Student: Which surface of the target does this antibody Fv cover? The target is the divalent-cation tolerance protein CutA from Methanolinea sp.: MGSMQQEPVVILVTAGREEAAAIARTLVSEGCAACVNIIDVTSFYRWKGELCEDPEQLLIIKTTRDQSDATISRVRELHSYDLPEMILLPVVGGYLPYLQWFCDEVRR

The starting binder is: VH: QVQLQQWGAGLLKPSETLSLTCGVYGESLSKDYWSWVRQPPGKRLEWIGEIFRTGSTIYHPSLKSRVTISLDMSKNQFSLNLTSVTAADTAVYFCARGATPKHLRTDPWGQGTLVTVSS VL: DIQMTQSPSFVSASVGDRVTITCRASQGISILLAWYQQKPGKAPKLVIYAISNLHSGVPSRFSGSGSGTEFTLTISSLQPEDFATYYCQHYGRPSSFGQGTKLEIK

The predicted pose of the binder on its target:
Amino acid sequence: MGSMQQEPVVILVTAGREEAAAIARTLVSEGCAACVNIIDVTSFYRWKGELCEDPEQLLIIKTTRDQSDATISRVRELHSYDLPEMILLPVVGGYLPYLQWFCDEVRR
Amino acid sequence: QVQLQQWGAGLLKPSETLSLTCGVYGESLSKDYWSWVRQPPGKRLEWIGEIFRTGSTIYHPSLKSRVTISLDMSKNQFSLNLTSVTAADTAVYFCARGATPKHLRTDPWGQGTLVTVSS
Amino acid sequence: DIQMTQSPSFVSASVGDRVTITCRASQGISILLAWYQQKPGKAPKLVIYAISNLHSGVPSRFSGSGSGTEFTLTISSLQPEDFATYYCQHYGRPSSFGQGTKLEIK
Repeated sequence: MGSMQQEPVVILVTAGREEAAAIARTLVSEGCAACVNIIDVTSFYRWKGELCEDPEQLLIIKTTRDQSDATISRVRELHSYDLPEMILLPVVGGYLPYLQWFCDEVRR
Repeated sequence: QVQLQQWGAGLLKPSETLSLTCGVYGESLSKDYWSWVRQPPGKRLEWIGEIFRTGSTIYHPSLKSRVTISLDMSKNQFSLNLTSVTAADTAVYFCARGATPKHLRTDPWGQGTLVTVSS
Repeated sequence: DIQMTQSPSFVSASVGDRVTITCRASQGISILLAWYQQKPGKAPKLVIYAISNLHSGVPSRFSGSGSGTEFTLTISSLQPEDFATYYCQHYGRPSSFGQGTKLEIK
């Protein structure tokens, strides 16, 4: 009862406001992710010596370790950026019934 | 589809100022970096410099004292001025789109303008 | 500044041949490496960007690879339209080009 078959992970992806919802919808509808949250962010970074400040959206993608490579590849296909932020994070614990549902919803 | 078209005088005397303009169609100047490149006859491509939407520029060190790249947001154009030209400045000059994290591609380029500095 | 050195400077090859052109940077560079094809009297055309990404509309016989200081452009089976001069570019800040490789029909 207390152990999960699959390892839950989170993928963080930054996207423009025009495409974040479409990416999220596609990932969930195709079963790559159980859930995707979207939040507004302001991105600060340096590019060619310039400080850049861009309003964007952060996608918090809930998937499993064994689907993470396929999910990253799918985001690459959907994302318009040539150098998109995609960061994989482990889920080290949480509310077990939610984590079980989360892992069960991701297709194999 | 982004397109660049360029114009300006192609024949100069020594000590004159080279002035070229590049029109950007299909995209706002504010989206990317914008660059100038030249190619002396039979020689390699030489990067001149580039400009960001803030007006910030970087130039090749050997040209920095003579070169100015400028934006005109109202006309969606950017320009190159190179002062005190000599025969060494004879080249085909190109404008080009520079890269950002969103668009790592370096195209399109303008059609090129041959600038000849008489001796 | 980073210097880009191409080799060979000149290739004589036949239609159908496999050709590899190398570009070496004077110091390690990141991902901003491009390859261009230029025909006489024309602007350079982008072939490969960010080391290995094929530009839209470029035939799949073109490929790019490399890292650090060494990068290659490969044409797996030459076609008549591929005879041109090829340039690599490091397009960081500042930017620099290789001296070019002229690819001619044998």

Tutor: It covers two strands, the turn between them and a nearby loop, where acidic and aromatic side chains lie alongside a lysine. Every structure and binding effect we discuss is computed, not measured. Numbering runs sequentially along each chain, without an antibody scheme. The parent sequence is the best design so far.

Student: What affinity change is expected from heavy-chain S56Y and A99G with light-chain Y49N?

Tutor: A predicted decrease. In the parent, heavy-chain Ser56 hydrogen-bonds to target Glu50, the heavy-chain Ala99 backbone bonds to target Trp47, and light-chain Tyr49 grazes target Asp82. The mutant cannot be placed reliably on the target, so its contacts offer no explanation.

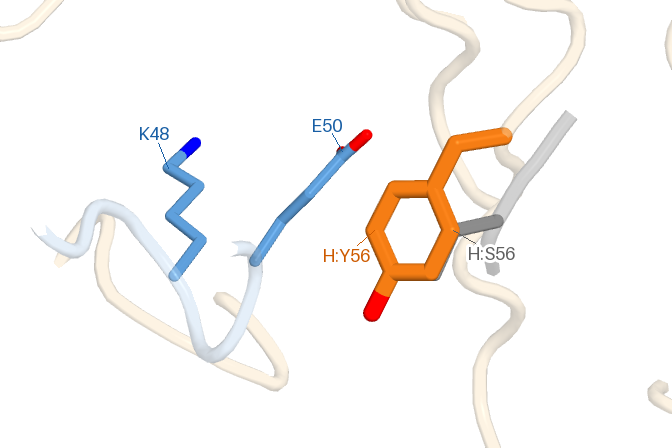
Heavy-chain S56Y near target Lys48 and Glu50, with the old side chain gray, the new one orange and target residues blue. Dashes in these pictures mark polar contacts in a single prediction; the text goes by what most predictions agree on, which may be fewer bonds.

Student: Would you keep or drop heavy-chain Y33L with light-chain P94Y?

Tutor: Keep it; predicted binding improves, making this the parent sequence. Heavy-chain Tyr33 bonds to the target's Trp47 backbone and packs against Trp47, Lys48 and Glu50, whereas leucine only brushes the first two. Target Glu50 gains packing from heavy-chain Ile58 but loses its bond to heavy-chain Ser56. Neither residue at light-chain position 94 makes steady contact. These contacts don't readily explain the gain.

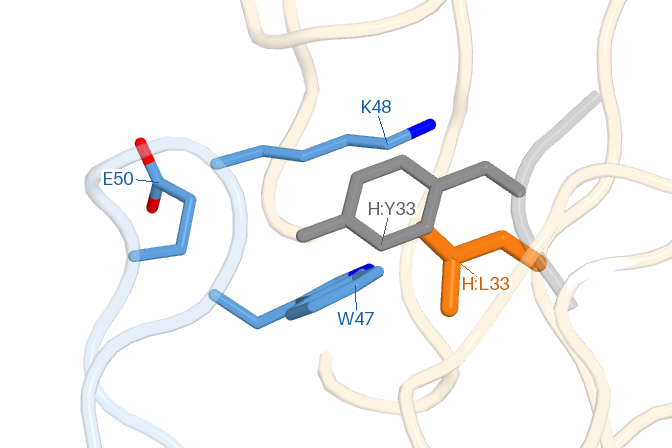
Heavy-chain Y33L beside target Trp47, Lys48 and Glu50.

Student: Could heavy-chain T100D with light-chain Y49R and G92P boost binding?

Tutor: No, the combination is predicted to reduce binding. Light-chain Arg49 gains a salt bridge to target Asp82, while the other two positions stay peripheral. However, heavy-chain Phe52, Ile58 and Pro101 lose contacts with target Cys52, Glu50 and Leu83, respectively, which may outweigh the new charge pair.

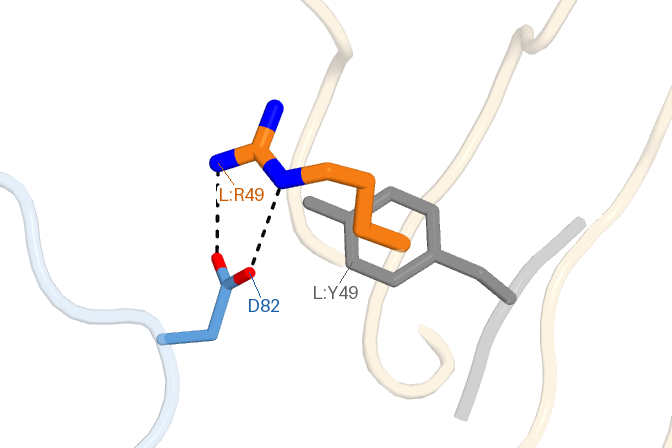
Light-chain Y49R beside target Asp82.

Student: Do heavy-chain F52A and S56Y make the association less stable?

Tutor: Yes, it is predicted to be less stable. Heavy-chain Phe52 lies against target Glu50 and Cys52, a surface alanine is too small to cover. The new tyrosine rests on target Gly49 and Glu50, but light-chain Arg93 loses its hydrogen bond and salt bridge. Either mutation could be responsible.

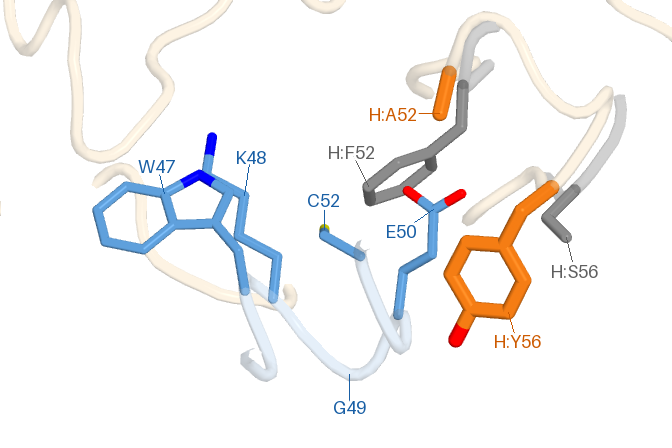
Heavy-chain F52A and S56Y near target Gly49, Glu50 and Cys52.

Student: Is the interaction likely to be reinforced by heavy-chain F52L and L104F?

Tutor: No, they are expected to undermine it. Heavy-chain Leu52 still reaches target Glu50 but no longer Cys52. Heavy-chain Phe104 shifts its packing from target Asp82 to Leu83, and the backbone bond between heavy-chain Pro101 and target Leu83 disappears. Both swaps stay hydrophobic, so shape may be the issue.

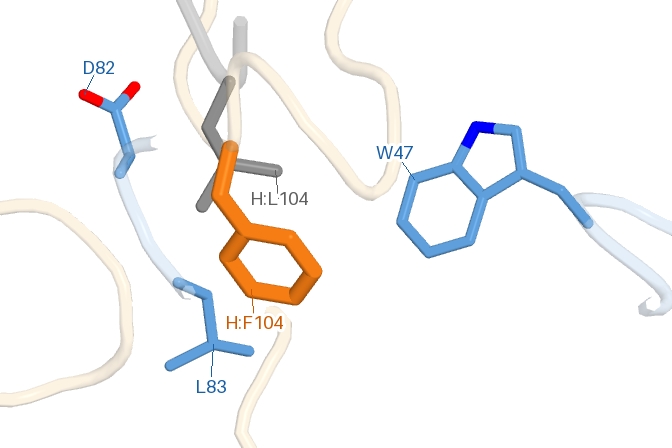
Heavy-chain L104F among target Trp47, Asp82 and Leu83.

Student: Are heavy-chain L33Y and T100I with light-chain R93E likely to harm binding?

Tutor: Yes, they are predicted to be harmful. Heavy-chain Tyr33 regains its bond to target Trp47, and heavy-chain position 100 stays marginal. Light-chain Glu93 loses arginine's bond to the target's Lys48 backbone and its salt bridge with target Glu50. Putting one acid near another plausibly adds repulsion.

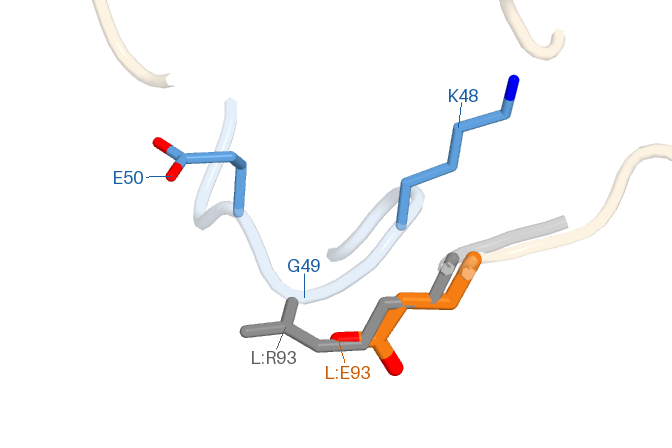
Light-chain R93E beside target Lys48, Gly49 and Glu50.

Student: How should affinity change with light-chain R93Y alone?

Tutor: It is predicted to fall. Tyrosine lies against target Lys48 and Gly49 but makes neither of arginine's polar contacts, and heavy-chain Ile58 leaves target Glu50. This single mutation suggests that packing cannot replace arginine's charge and hydrogen bonding at this turn.

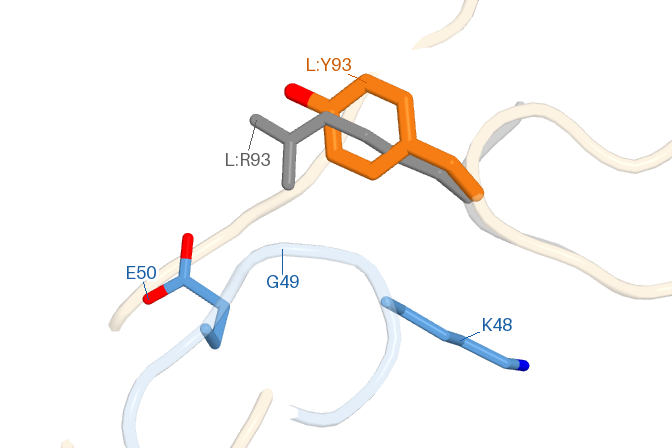
Light-chain R93Y beside target Lys48, Gly49 and Glu50.

Student: Would you keep or drop heavy-chain L33F with S56A?

Tutor: Drop it; modelled binding suffers. Both pack more than their predecessors, phenylalanine against target Trp47 and Lys48, alanine against target Glu50. Yet light-chain Tyr91 and Arg93 lose their hydrogen bonds with target Lys48, so the ring may disturb that polar network.

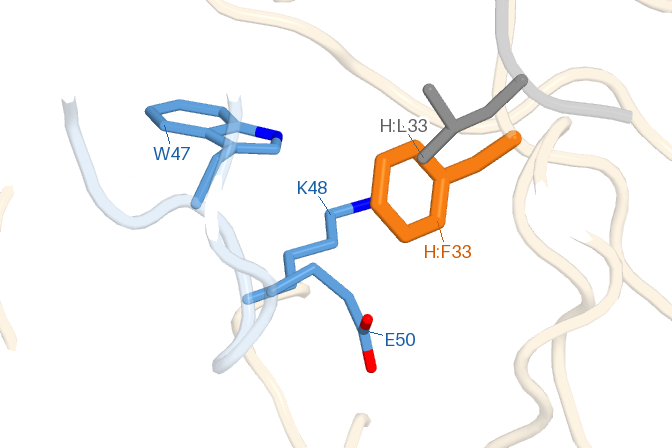
Heavy-chain L33F beside target Trp47, Lys48 and Glu50.

Student: Could heavy-chain K102N with light-chain R93V strengthen binding?

Tutor: No, binding is expected to weaken. Asparagine preserves lysine's contacts with target Tyr81 and Asp82 but loses the salt bridge to target Asp54. Valine retains only the packing against target Lys48. Removing two positive charges from beside this acidic surface is a plausible cause, even though heavy-chain Lys31 gains a bridge to target Glu18.

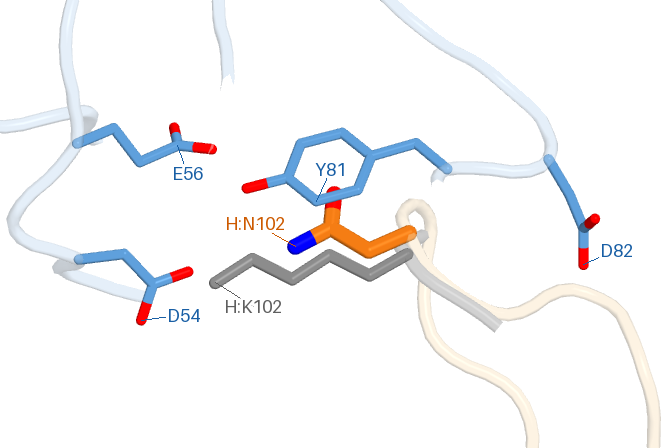
Heavy-chain K102N near target Asp54, Glu56, Tyr81 and Asp82.

Student: Does heavy-chain A99H destabilize the complex?

Tutor: Yes, according to the prediction. The bond to target Trp47 survives, since it comes from the binder's backbone. Some contacts form elsewhere, but heavy-chain Pro101 loses its backbone bond with target Leu83. Perhaps the bulkier histidine displaces this binder loop, CDR-H3.

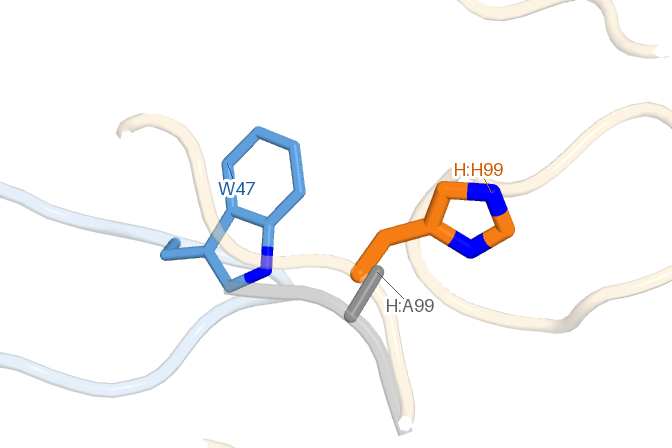
Heavy-chain A99H beside target Trp47.

Student: Are heavy-chain I58V and light-chain R93G likely to reinforce the interaction?

Tutor: No, they are predicted to undermine it. The shorter valine gives up isoleucine's packing against target Glu50. Glycine, lacking a side chain, loses arginine's polar contacts and only skims target Lys48. Both changes seem to loosen the hold around the turn.

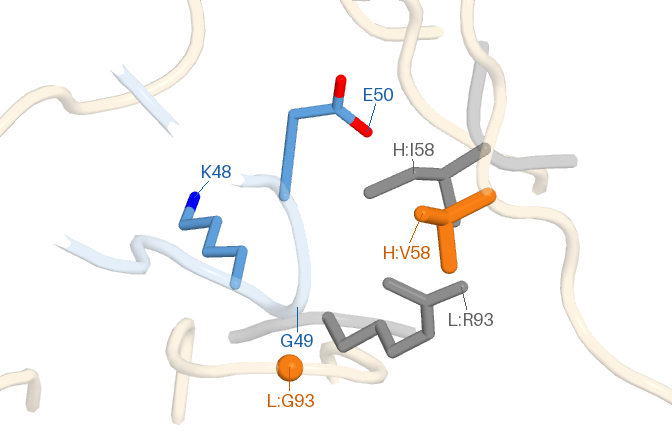
Light-chain R93G and heavy-chain I58V around target Lys48, Gly49 and Glu50.

Student: Is heavy-chain L104F likely to be harmful by itself?

Tutor: Yes, it is expected to be harmful. The ring stays against target Trp47 but again trades packing on target Asp82 for Leu83. That target leucine loses its contacts with heavy-chain Pro101 and light-chain Ile31, suggesting that the smaller side chain fits this space better.

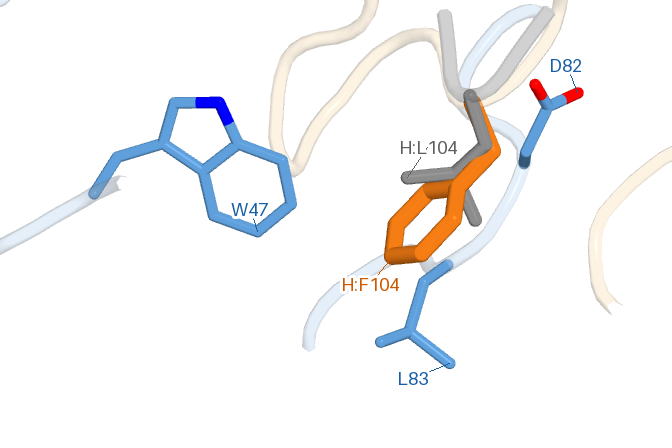
Heavy-chain L104F beside target Trp47, Asp82 and Leu83.

Student: What affinity change do you expect from heavy-chain S56R and P101R with light-chain Y91D?

Tutor: A predicted increase, so all three join the parent sequence. Heavy-chain Arg56 forms a salt bridge with target Glu50, which serine hardly reaches. Heavy-chain Arg101 lacks proline's backbone bond to target Leu83, but keeps the packing against target Tyr45 and Trp47 and bridges to target Asp54 and Glu56. Light-chain Asp91 replaces a backbone bond to target Lys48 with a salt bridge. Complementary charge probably helps, though no one mutation can take the credit.

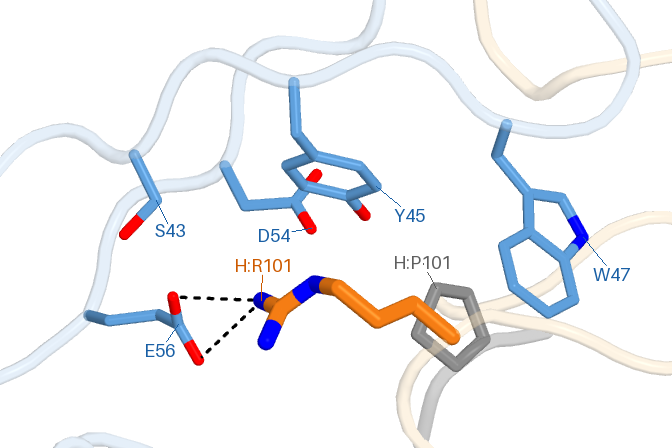
Heavy-chain P101R among target Tyr45, Trp47, Asp54 and Glu56.

Student: Would you keep or drop heavy-chain H103Y?

Tutor: Keep it; computed binding improves, and this mutant becomes the parent sequence. Histidine rests on target Tyr81, while tyrosine also packs against target Ser80 and hydrogen-bonds to it, probably thanks to its longer reach. Its neighbours rearrange too: heavy-chain Arg101 exchanges its salt bridges for a bond to the target's Leu83 backbone, and heavy-chain Lys102 picks up target Glu56.

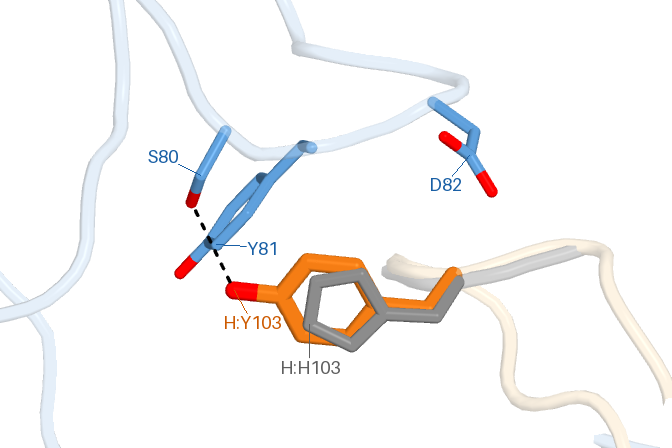
Heavy-chain H103Y beside target Ser80, Tyr81 and Asp82.

Student: Could heavy-chain R101S boost binding?

Tutor: No, it is predicted to reduce binding. Serine still contacts target Tyr45 and Trp47 and even hydrogen-bonds to the former, but loses the bond to target Leu83. Heavy-chain Lys102 and Arg105 also lose packing against target Asp54 and Asp82, respectively. The long arginine may help seat the whole loop.

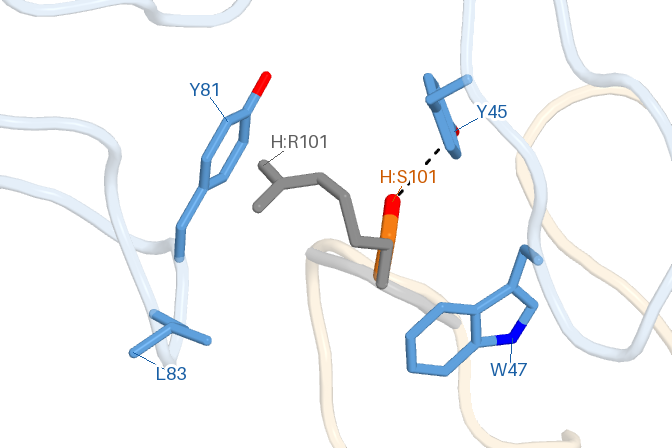
Heavy-chain R101S near target Tyr45, Trp47, Tyr81 and Leu83.

Student: Do heavy-chain E50Q, R101L and Y103Q make the association less stable?

Tutor: Yes, predicted stability falls. Heavy-chain Gln50 offers target Lys48 a hydrogen bond in place of a salt bridge. Leucine keeps the aromatic neighbours, but its side chain cannot hydrogen-bond to target Leu83. Heavy-chain Gln103 lets go of target Ser80 and Tyr81. Any of these losses could contribute.

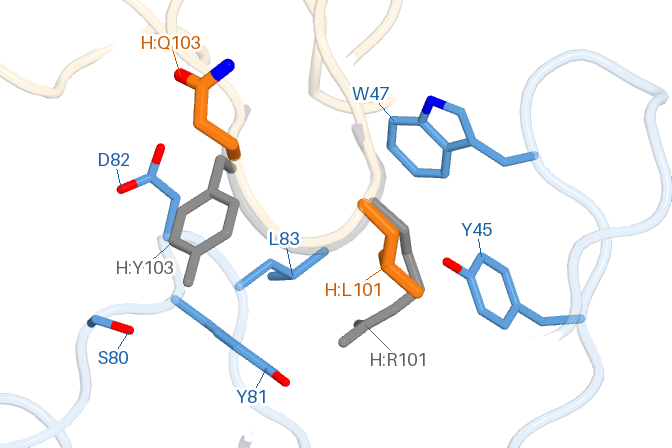
Heavy-chain R101L and Y103Q near target Tyr45, Trp47, Ser80, Tyr81 and Leu83.

Student: Which design comes out best overall?

Tutor: The one carrying heavy-chain Y33L, S56R, P101R and H103Y with light-chain Y91D and P94Y. It is predicted to bind far better than the start, with moderate confidence in the modelled interface. Its sequence is: VH: QVQLQQWGAGLLKPSETLSLTCGVYGESLSKDLWSWVRQPPGKRLEWIGEIFRTGRTIYHPSLKSRVTISLDMSKNQFSLNLTSVTAADTAVYFCARGATRKYLRTDPWGQGTLVTVSS VL: DIQMTQSPSFVSASVGDRVTITCRASQGISILLAWYQQKPGKAPKLVIYAISNLHSGVPSRFSGSGSGTEFTLTISSLQPEDFATYYCQHDGRYSSFGQGTKLEIK

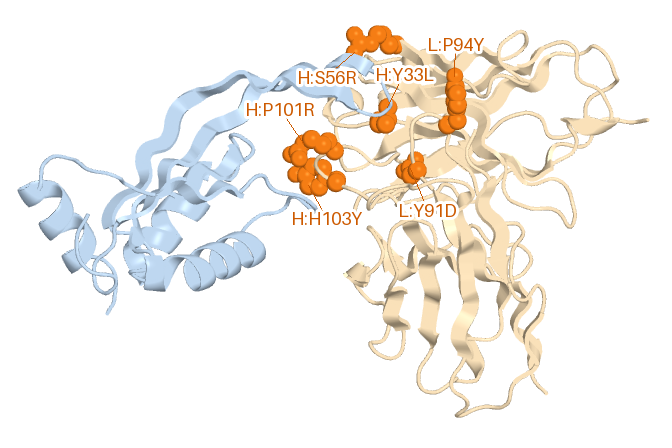
The whole final complex, with the target pale blue, the binder pale orange and side chains that differ from the start as orange spheres.

Student: So what does this target want from a binder?

Tutor: The predictions favor matched charges around the turn: heavy-chain Glu50 and light-chain Asp91 for target Lys48, and heavy-chain Arg56 and light-chain Arg93 for target Glu50, with hydrophobic support from heavy-chain Phe52 and Ile58. Heavy-chain Arg53, Lys102 and Arg105 meet the target's acids at Asp54, Glu56 and Asp82.

Single mutations give the clearest support for light-chain Arg93 and for four heavy-chain choices: small Ala99, long Arg101 across the target's aromatic rings, Tyr103 reaching target Ser80, and Leu104 against target Trp47. The predictions argue against adding bulk at heavy-chain positions 99 or 104, shortening heavy-chain Arg101, or trading polar contacts at the turn for packing alone. Less certainly, since other mutations accompany them, they also disfavor shrinking heavy-chain Phe52 or placing a ring at heavy-chain position 33.